The target is a ribosome-associated protein from the Terrabacteria group, possibly a single domain of it.

Target sequence: MKDVRIETEYIKLGQFLKWVGIADTGAESKELITESKVKVNGQVELRRGKKLRKGDIIELGGNKYRIVD

Starting antibody Fv, numbered sequentially along each chain: VH: EVQLVESGAEVKKPGSSVKVSCKASGGRFGFSGMSWVRQAPGQGLEWMGRIDVVLRIVRYAQKFQGRVTITADESTSTAYMELSSLRSEDTAVYYCARAVWLSLRTVKVYWGQGTTVTVSS VL: QSALTQPASVSGSLGQSVTISCTGTSSNIGRGDDVSWYQQHPGKAPNLMIYDTNRASGVSNRFSGSKSGNTASLTISGLQAEDEADYYCSSYTSSHLVVFGGGTKLTVL

The predicted pose of the binder on its target:
Amino acid sequence: MKDVRIETEYIKLGQFLKWVGIADTGAESKELITESKVKVNGQVELRRGKKLRKGDIIELGGNKYRIVD
Amino acid sequence: EVQLVESGAEVKKPGSSVKVSCKASGGRFGFSGMSWVRQAPGQGLEWMGRIDVVLRIVRYAQKFQGRVTITADESTSTAYMELSSLRSEDTAVYYCARAVWLSLRTVKVYWGQGTTVTVSS
Amino acid sequence: QSALTQPASVSGSLGQSVTISCTGTSSNIGRGDDVSWYQQHPGKAPNLMIYDTNRASGVSNRFSGSKSGNTASLTISGLQAEDEADYYCSSYTSSHLVVFGGGTKLTVL
């Protein structure tokens, strides 16, 4: 589990993937999400605009990330 | 600050292979991916491929499919690009590159210093 | 050969504006995804100037990007001698790959 600090109230899932360096571009981020590569709180998430807040857990590639402030 | 340091220049014979390393340091979330771009003398930029270390996905440009292998070692934060069956046309500077998002809308791309590979007999 | 077409060269006078075009297809620029612009001075690594239509970190507001349909454009206003460089566009493709344009040499007169 890797803690990911944000300084805003939330971060959108598409921006999260870029923020942590998993995706280089918005296009890559979009395709990872639409190809069902990403789970949020245990559920596959297909929306780039899903707002992630403190305590949310993001899973991809067998790795887990937790949003912290 | 993010830094990408590549291995040194290489001189190779046709038909051999070269493996260029790119060690990443700095940044707030460690090592998660690397892109490779080359440029032959007097020529334009060519995208070779990218590894996504978290998803363990590697994508190659069609031109290099079958000759290029991109790998990474997370424990050393190092990416590798190996190009086999070298020809004189593979003489180029090989760059690693990484995008870093400094804010939700602001990005910077960091580049290695470039590795010159010369293929000659 | 480049999947993205750029003019081989453009020129402009100090203080003027120039626009560099980058034309692709529906499978790359026409997807509506991000297009990037890089500046490269001789002997140096490329430098990201524009990501999609936004300036990269530290880039002067004299640089702006736009796109419509299958074409992206980089506009440089108030040309300065230091703007003389090679410029490359890039785009993401429907095959999950990146392609570069062939490059444009900008000469400042």

Nothing here is measured experimentally; structures and binding effects alike are computational predictions.

Is the heavy-chain S35→I/R50→Y mutant predicted to be an improvement or a regression from the starting design, our first incumbent?

Result: A large regression. Heavy-chain R50 forms salt bridges with target D24 and E28 and hydrogen-bonds to the I22 backbone, while heavy-chain S35 only grazes D24. Losing a positive charge beside those acids is the likely cost, but the mutant has no reliable modelled pose to confirm it.

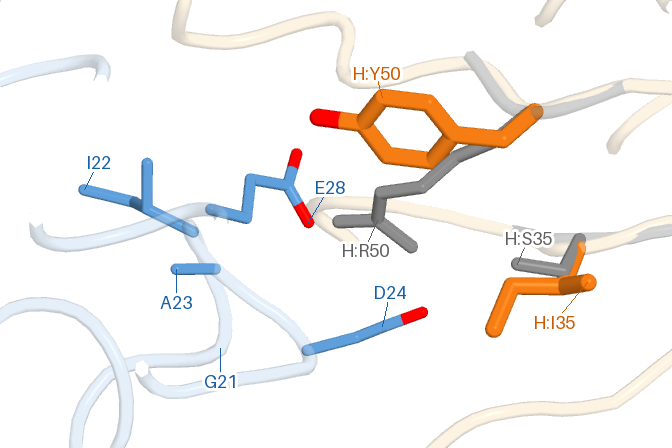
Heavy-chain S35→I/R50→Y laid onto the earlier pose near target I22, D24 and E28, with old side chains gray, new ones orange and target residues blue. Only one of the repeated predictions is pictured each time, with dashes for its possible hydrogen bonds; the text goes by what most predictions agree on, which may be fewer bonds.

Which way does heavy-chain R28→V/light-chain Y92→N shift predicted affinity?

Result: Downward. In the incumbent, heavy-chain R28 lies against target W19 and hydrogen-bonds to its backbone, and light-chain Y92 rests on target A27 and E28. Shorter side chains may not reach these partners, though the mutant's placement is uncertain.

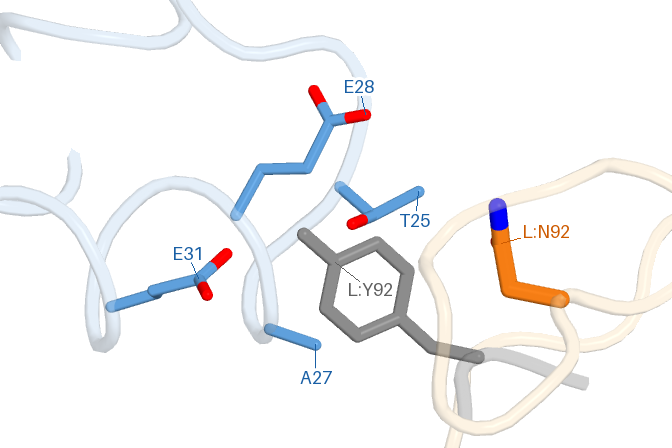
Light-chain Y92→N near target T25, A27, E28 and E31.

Would predicted binding suffer with heavy-chain V54→Y/light-chain D33→L?

Result: Yes, severely. Heavy-chain V54 fits against target I22 and N63, and light-chain D33 pairs with target K30. Tyrosine may crowd the first site, and leucine cannot keep the salt bridge. Without a trustworthy pose, either could be responsible.

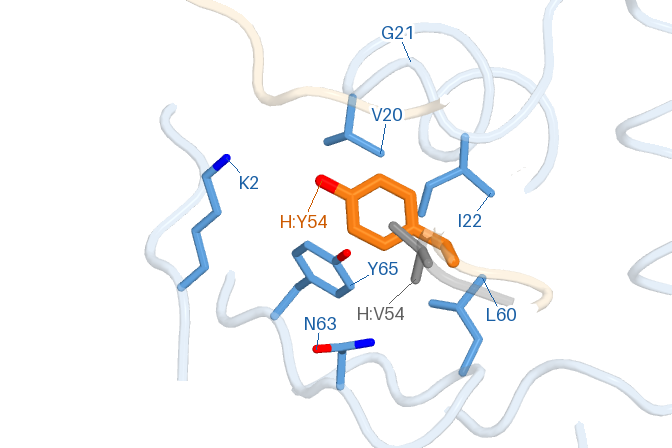
Heavy-chain V54→Y laid onto the earlier pose near target I22, L60 and N63.

Is heavy-chain S32→N/L55→F expected to bind at least as well as the incumbent?

Result: Yes, it surpasses it and becomes the incumbent. In CDR-H2, F55 keeps leucine's contacts with target L32 and L60 and adds I22, K37 and G61, suggesting that the ring fills this largely hydrophobic patch better. Heavy-chain N32 hydrogen-bonds to the target backbone at V20 instead of G21.

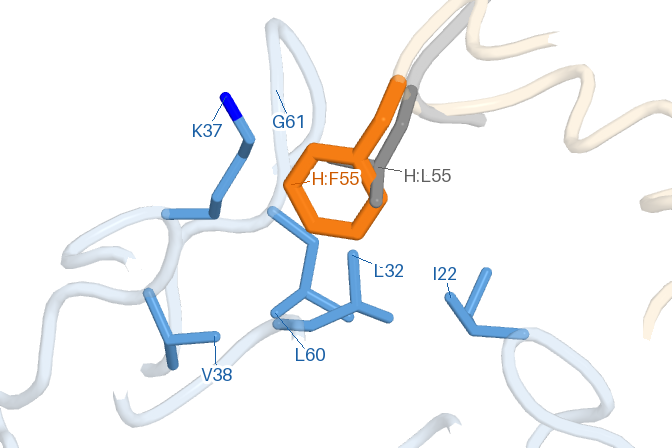
Heavy-chain L55→F among target I22, L32, K37, L60 and G61.

How does heavy-chain N32→T fare in the predictions?

Result: About equally, so N32 stays. Threonine moves the backbone hydrogen bond from target V20 back to G21 and still touches I22. Either small polar side chain seems to suit this exposed backbone.

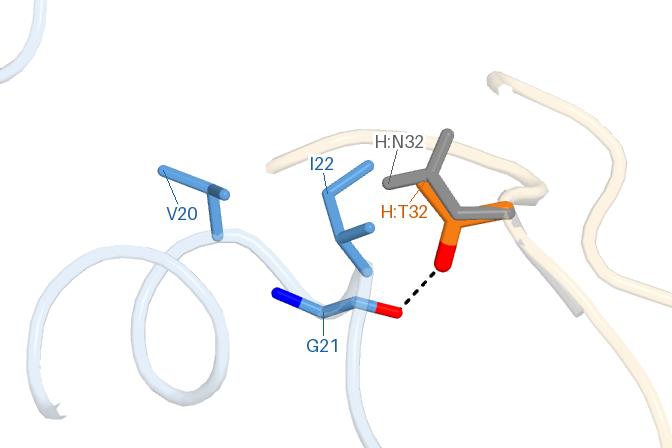
Heavy-chain N32→T beside target V20, G21 and I22.

Is heavy-chain I57→L/light-chain D34→H an improvement or a regression in modelled binding?

Result: A regression. Heavy-chain position 57 is peripheral with either residue. Light-chain H34 leans on target T25 but gives up aspartate's hydrogen bonds to the G26 and A27 backbone, and light-chain D33 loses its salt bridge to target K30. Those polar losses plausibly explain the decline.

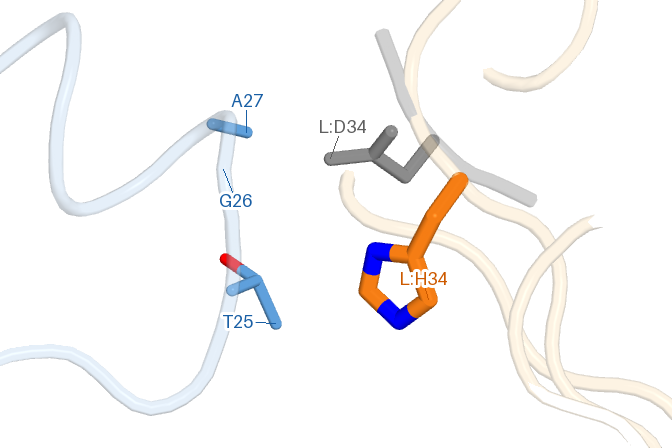
Light-chain D34→H beside target T25, G26 and A27.

In which direction is heavy-chain R28→T expected to move affinity?

Result: Downward. Arginine reaches from CDR-H1 to target W19, whereas threonine finds no lasting contact. It is probably too short to lie along the tryptophan ring.

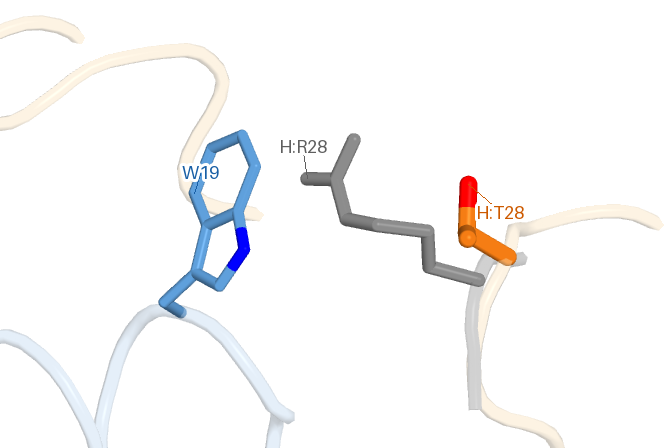
Heavy-chain R28→T near target W19.

Would heavy-chain F29→Y/G33→S hurt predicted binding?

Result: No, it improves, and this mutant becomes the incumbent. Y29 keeps phenylalanine's contacts with target V4 and V20 and adds W19. S33 brushes target G21, I22 and D24, where glycine has no steady contact. CDR-H1 may now fit more snugly, although neither replacement is tested alone.

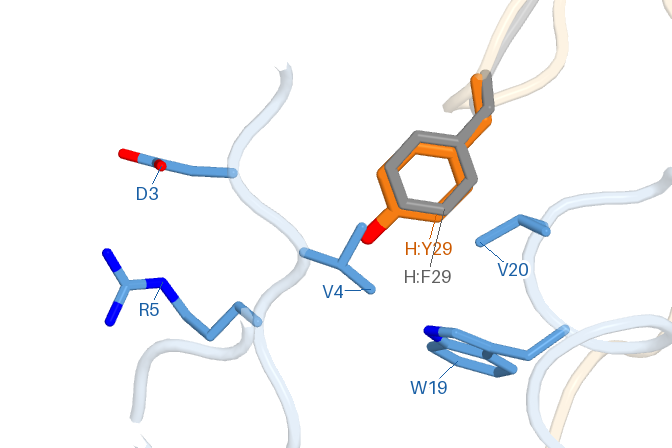
Heavy-chain F29→Y against target V4, W19 and V20.

Does heavy-chain I57→R/light-chain Y92→F at least match the incumbent's computed binding?

Result: No, it falls short. Heavy-chain R57 gains salt bridges to target E31 and E35. Light-chain F92 keeps its packing but lacks the hydroxyl that bonds to E31. Exposed salt bridges can be worth little, but the contacts alone do not explain the drop.

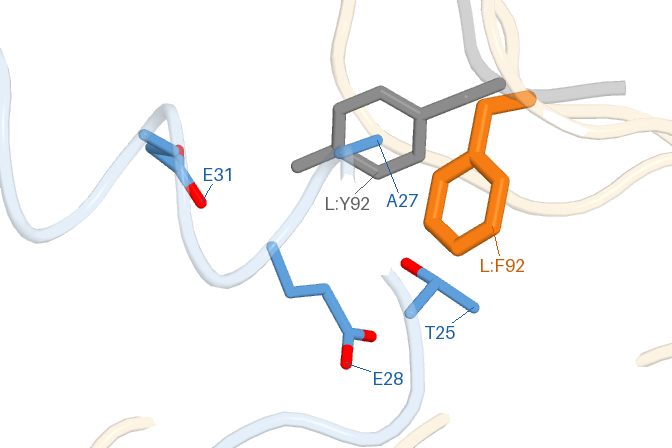
Light-chain Y92→F beside target T25, A27, E28 and E31.

How is heavy-chain R28→S/light-chain Y51→L predicted to fare?

Result: About equally, and the incumbent stays. Heavy-chain S28 loses touch with target W19. In the light-chain framework, L51 still meets target T25 but drops a hydrogen bond to the G26 backbone, while light-chain D34 gains contact with T25. Why shortening R28 is tolerated here, unlike before, is unclear.

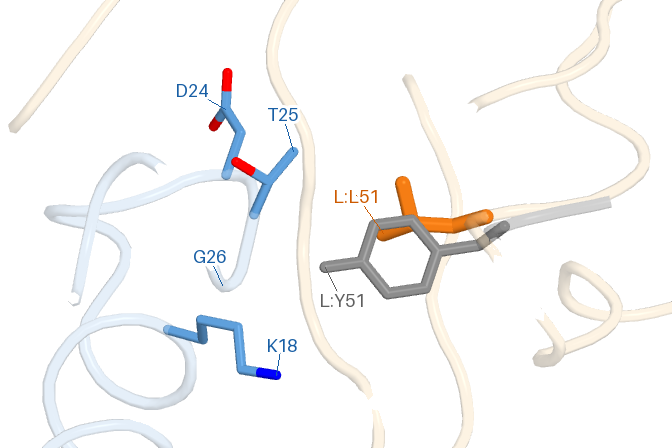
Light-chain Y51→L near target T25 and G26.

For predicted binding, is heavy-chain A99→R a step forward or back?

Result: A step forward, giving a new incumbent. Alanine in CDR-H3 merely touches target D24, whereas arginine forms a salt bridge with it, the probable source of the gain. Nearby, heavy-chain R59 switches from target E31 to E28, and heavy-chain W101 trades a hydrogen bond to the D24 backbone for contact with target W19.

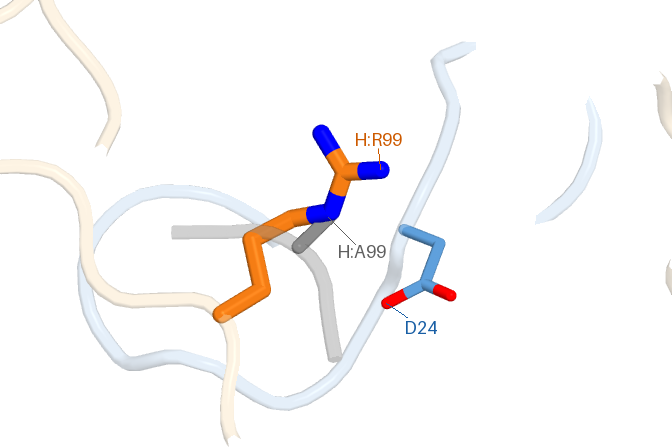
Heavy-chain A99→R beside target D24.

Which way does computed affinity move with heavy-chain N32→P/light-chain H96→N?

Result: Downward. Proline cannot donate asparagine's hydrogen bond to the target V20 backbone and may distort the loop. Light-chain N96 still bonds to target E31 but loses histidine's packing against A27, E28 and E31. Either replacement could contribute.

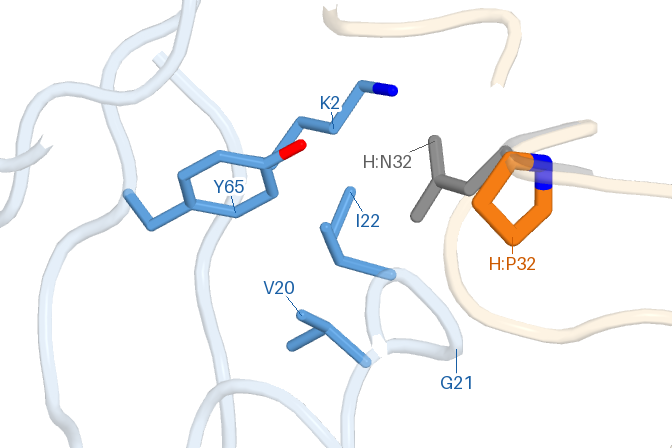
Heavy-chain N32→P near target V20, G21 and I22.

Would modelled binding weaken with heavy-chain R59→K/W101→Y?

Result: No, it holds steady, and the incumbent is kept. Lysine loses the salt bridge to target E28, while tyrosine covers target K18 and W19 as tryptophan does. That bridge appears dispensable here.

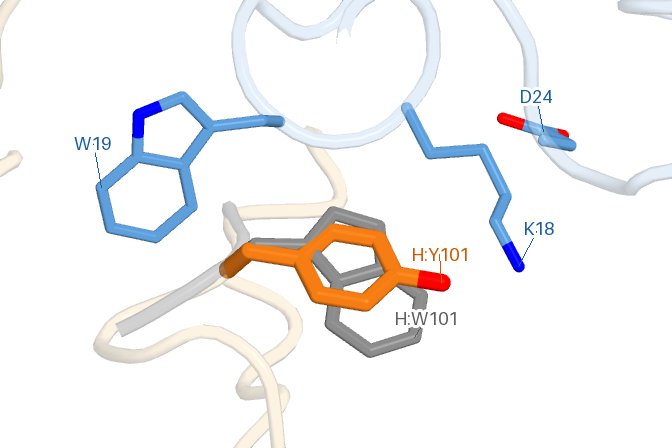
Heavy-chain W101→Y near target K18, W19 and D24.

Is light-chain D34→F predicted to clear the bar the incumbent sets?

Result: No, it falls short. Aspartate now only skims target D24 and T25, and phenylalanine settles against T25, while light-chain H96 loses its packing with target E31. As with histidine earlier, a ring here may disturb neighboring contacts.

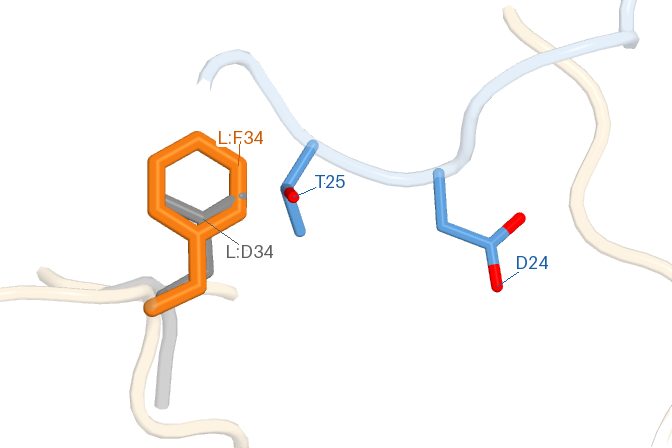
Light-chain D34→F beside target D24 and T25.

How does light-chain R31→Y compare with the incumbent in predicted binding?

Result: It fares worse. Both side chains hardly reach target A27, so the effect may be indirect. Light-chain Y92 shifts from target D24 to A27 and E28, losing a hydrogen bond, and heavy-chain R59 loses its bridge to E28.

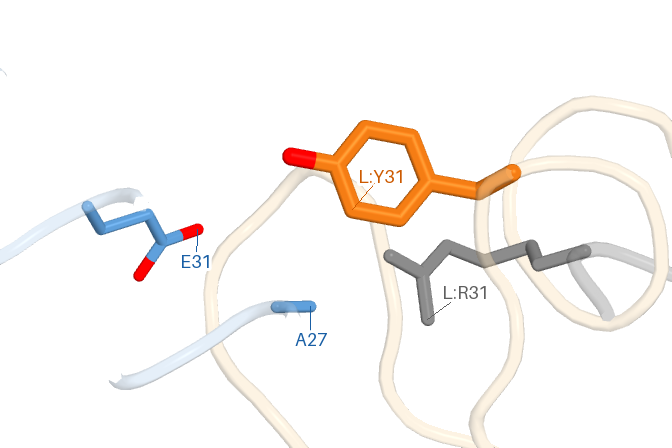
Light-chain R31→Y near target A27 and E31.

Is heavy-chain W101→E/L104→I a predicted improvement or regression?

Result: Neither; it performs on par, and the incumbent stands. Glutamate still lies against target K18 and W19, perhaps helped by the lysine's positive charge. Isoleucine exchanges leucine's packing against target I11 and W19 for a backbone hydrogen bond to E7.

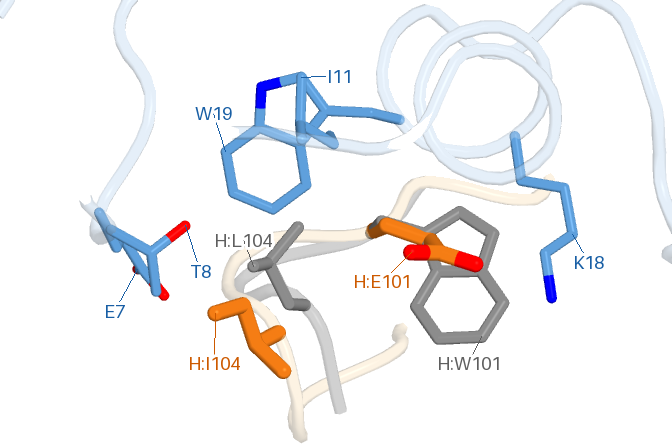
Heavy-chain W101→E/L104→I near target E7, I11, K18 and W19.

The best design overall carries heavy-chain F29→Y/S32→N/G33→S/L55→F/A99→R and the original light chain. It is predicted to bind far better than the start, with a confidently modelled interface.

Final sequence: VH: EVQLVESGAEVKKPGSSVKVSCKASGGRYGFNSMSWVRQAPGQGLEWMGRIDVVFRIVRYAQKFQGRVTITADESTSTAYMELSSLRSEDTAVYYCARRVWLSLRTVKVYWGQGTTVTVSS VL: QSALTQPASVSGSLGQSVTISCTGTSSNIGRGDDVSWYQQHPGKAPNLMIYDTNRASGVSNRFSGSKSGNTASLTISGLQAEDEADYYCSSYTSSHLVVFGGGTKLTVL

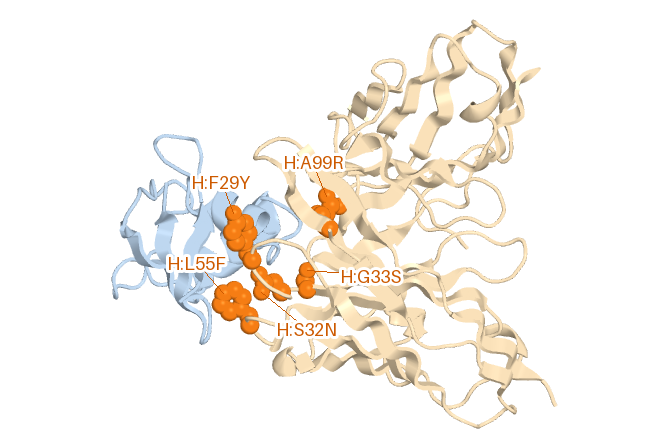
The whole final complex, with the target pale blue, the binder pale orange and side chains that differ from the start as orange spheres.

The predictions favor positive charge facing target D24 and E28, supplied chiefly by heavy-chain R50 and, at D24, R99. They also favor aromatic rings on the hydrophobic patches: heavy-chain Y29 on target V4, W19 and V20, and heavy-chain F55, beside a compact V54, on target I22, L32 and L60. Small polar residues at heavy-chain 32 and 33 suit the target backbone at V20 and G21, and share the credit with the rings they arrive alongside. Light-chain Y92 and H96 are worth keeping as rings that both pack and hydrogen-bond.

Heavy-chain 59, 101 and 104 look more forgiving, and the evidence on shortening heavy-chain R28 is mixed. The predictions argue against rings at light-chain 31 and 34. From paired replacements only, they also caution against removing the charge of heavy-chain R50 or light-chain D33, adding bulk at heavy-chain 54, or placing proline at heavy-chain 32.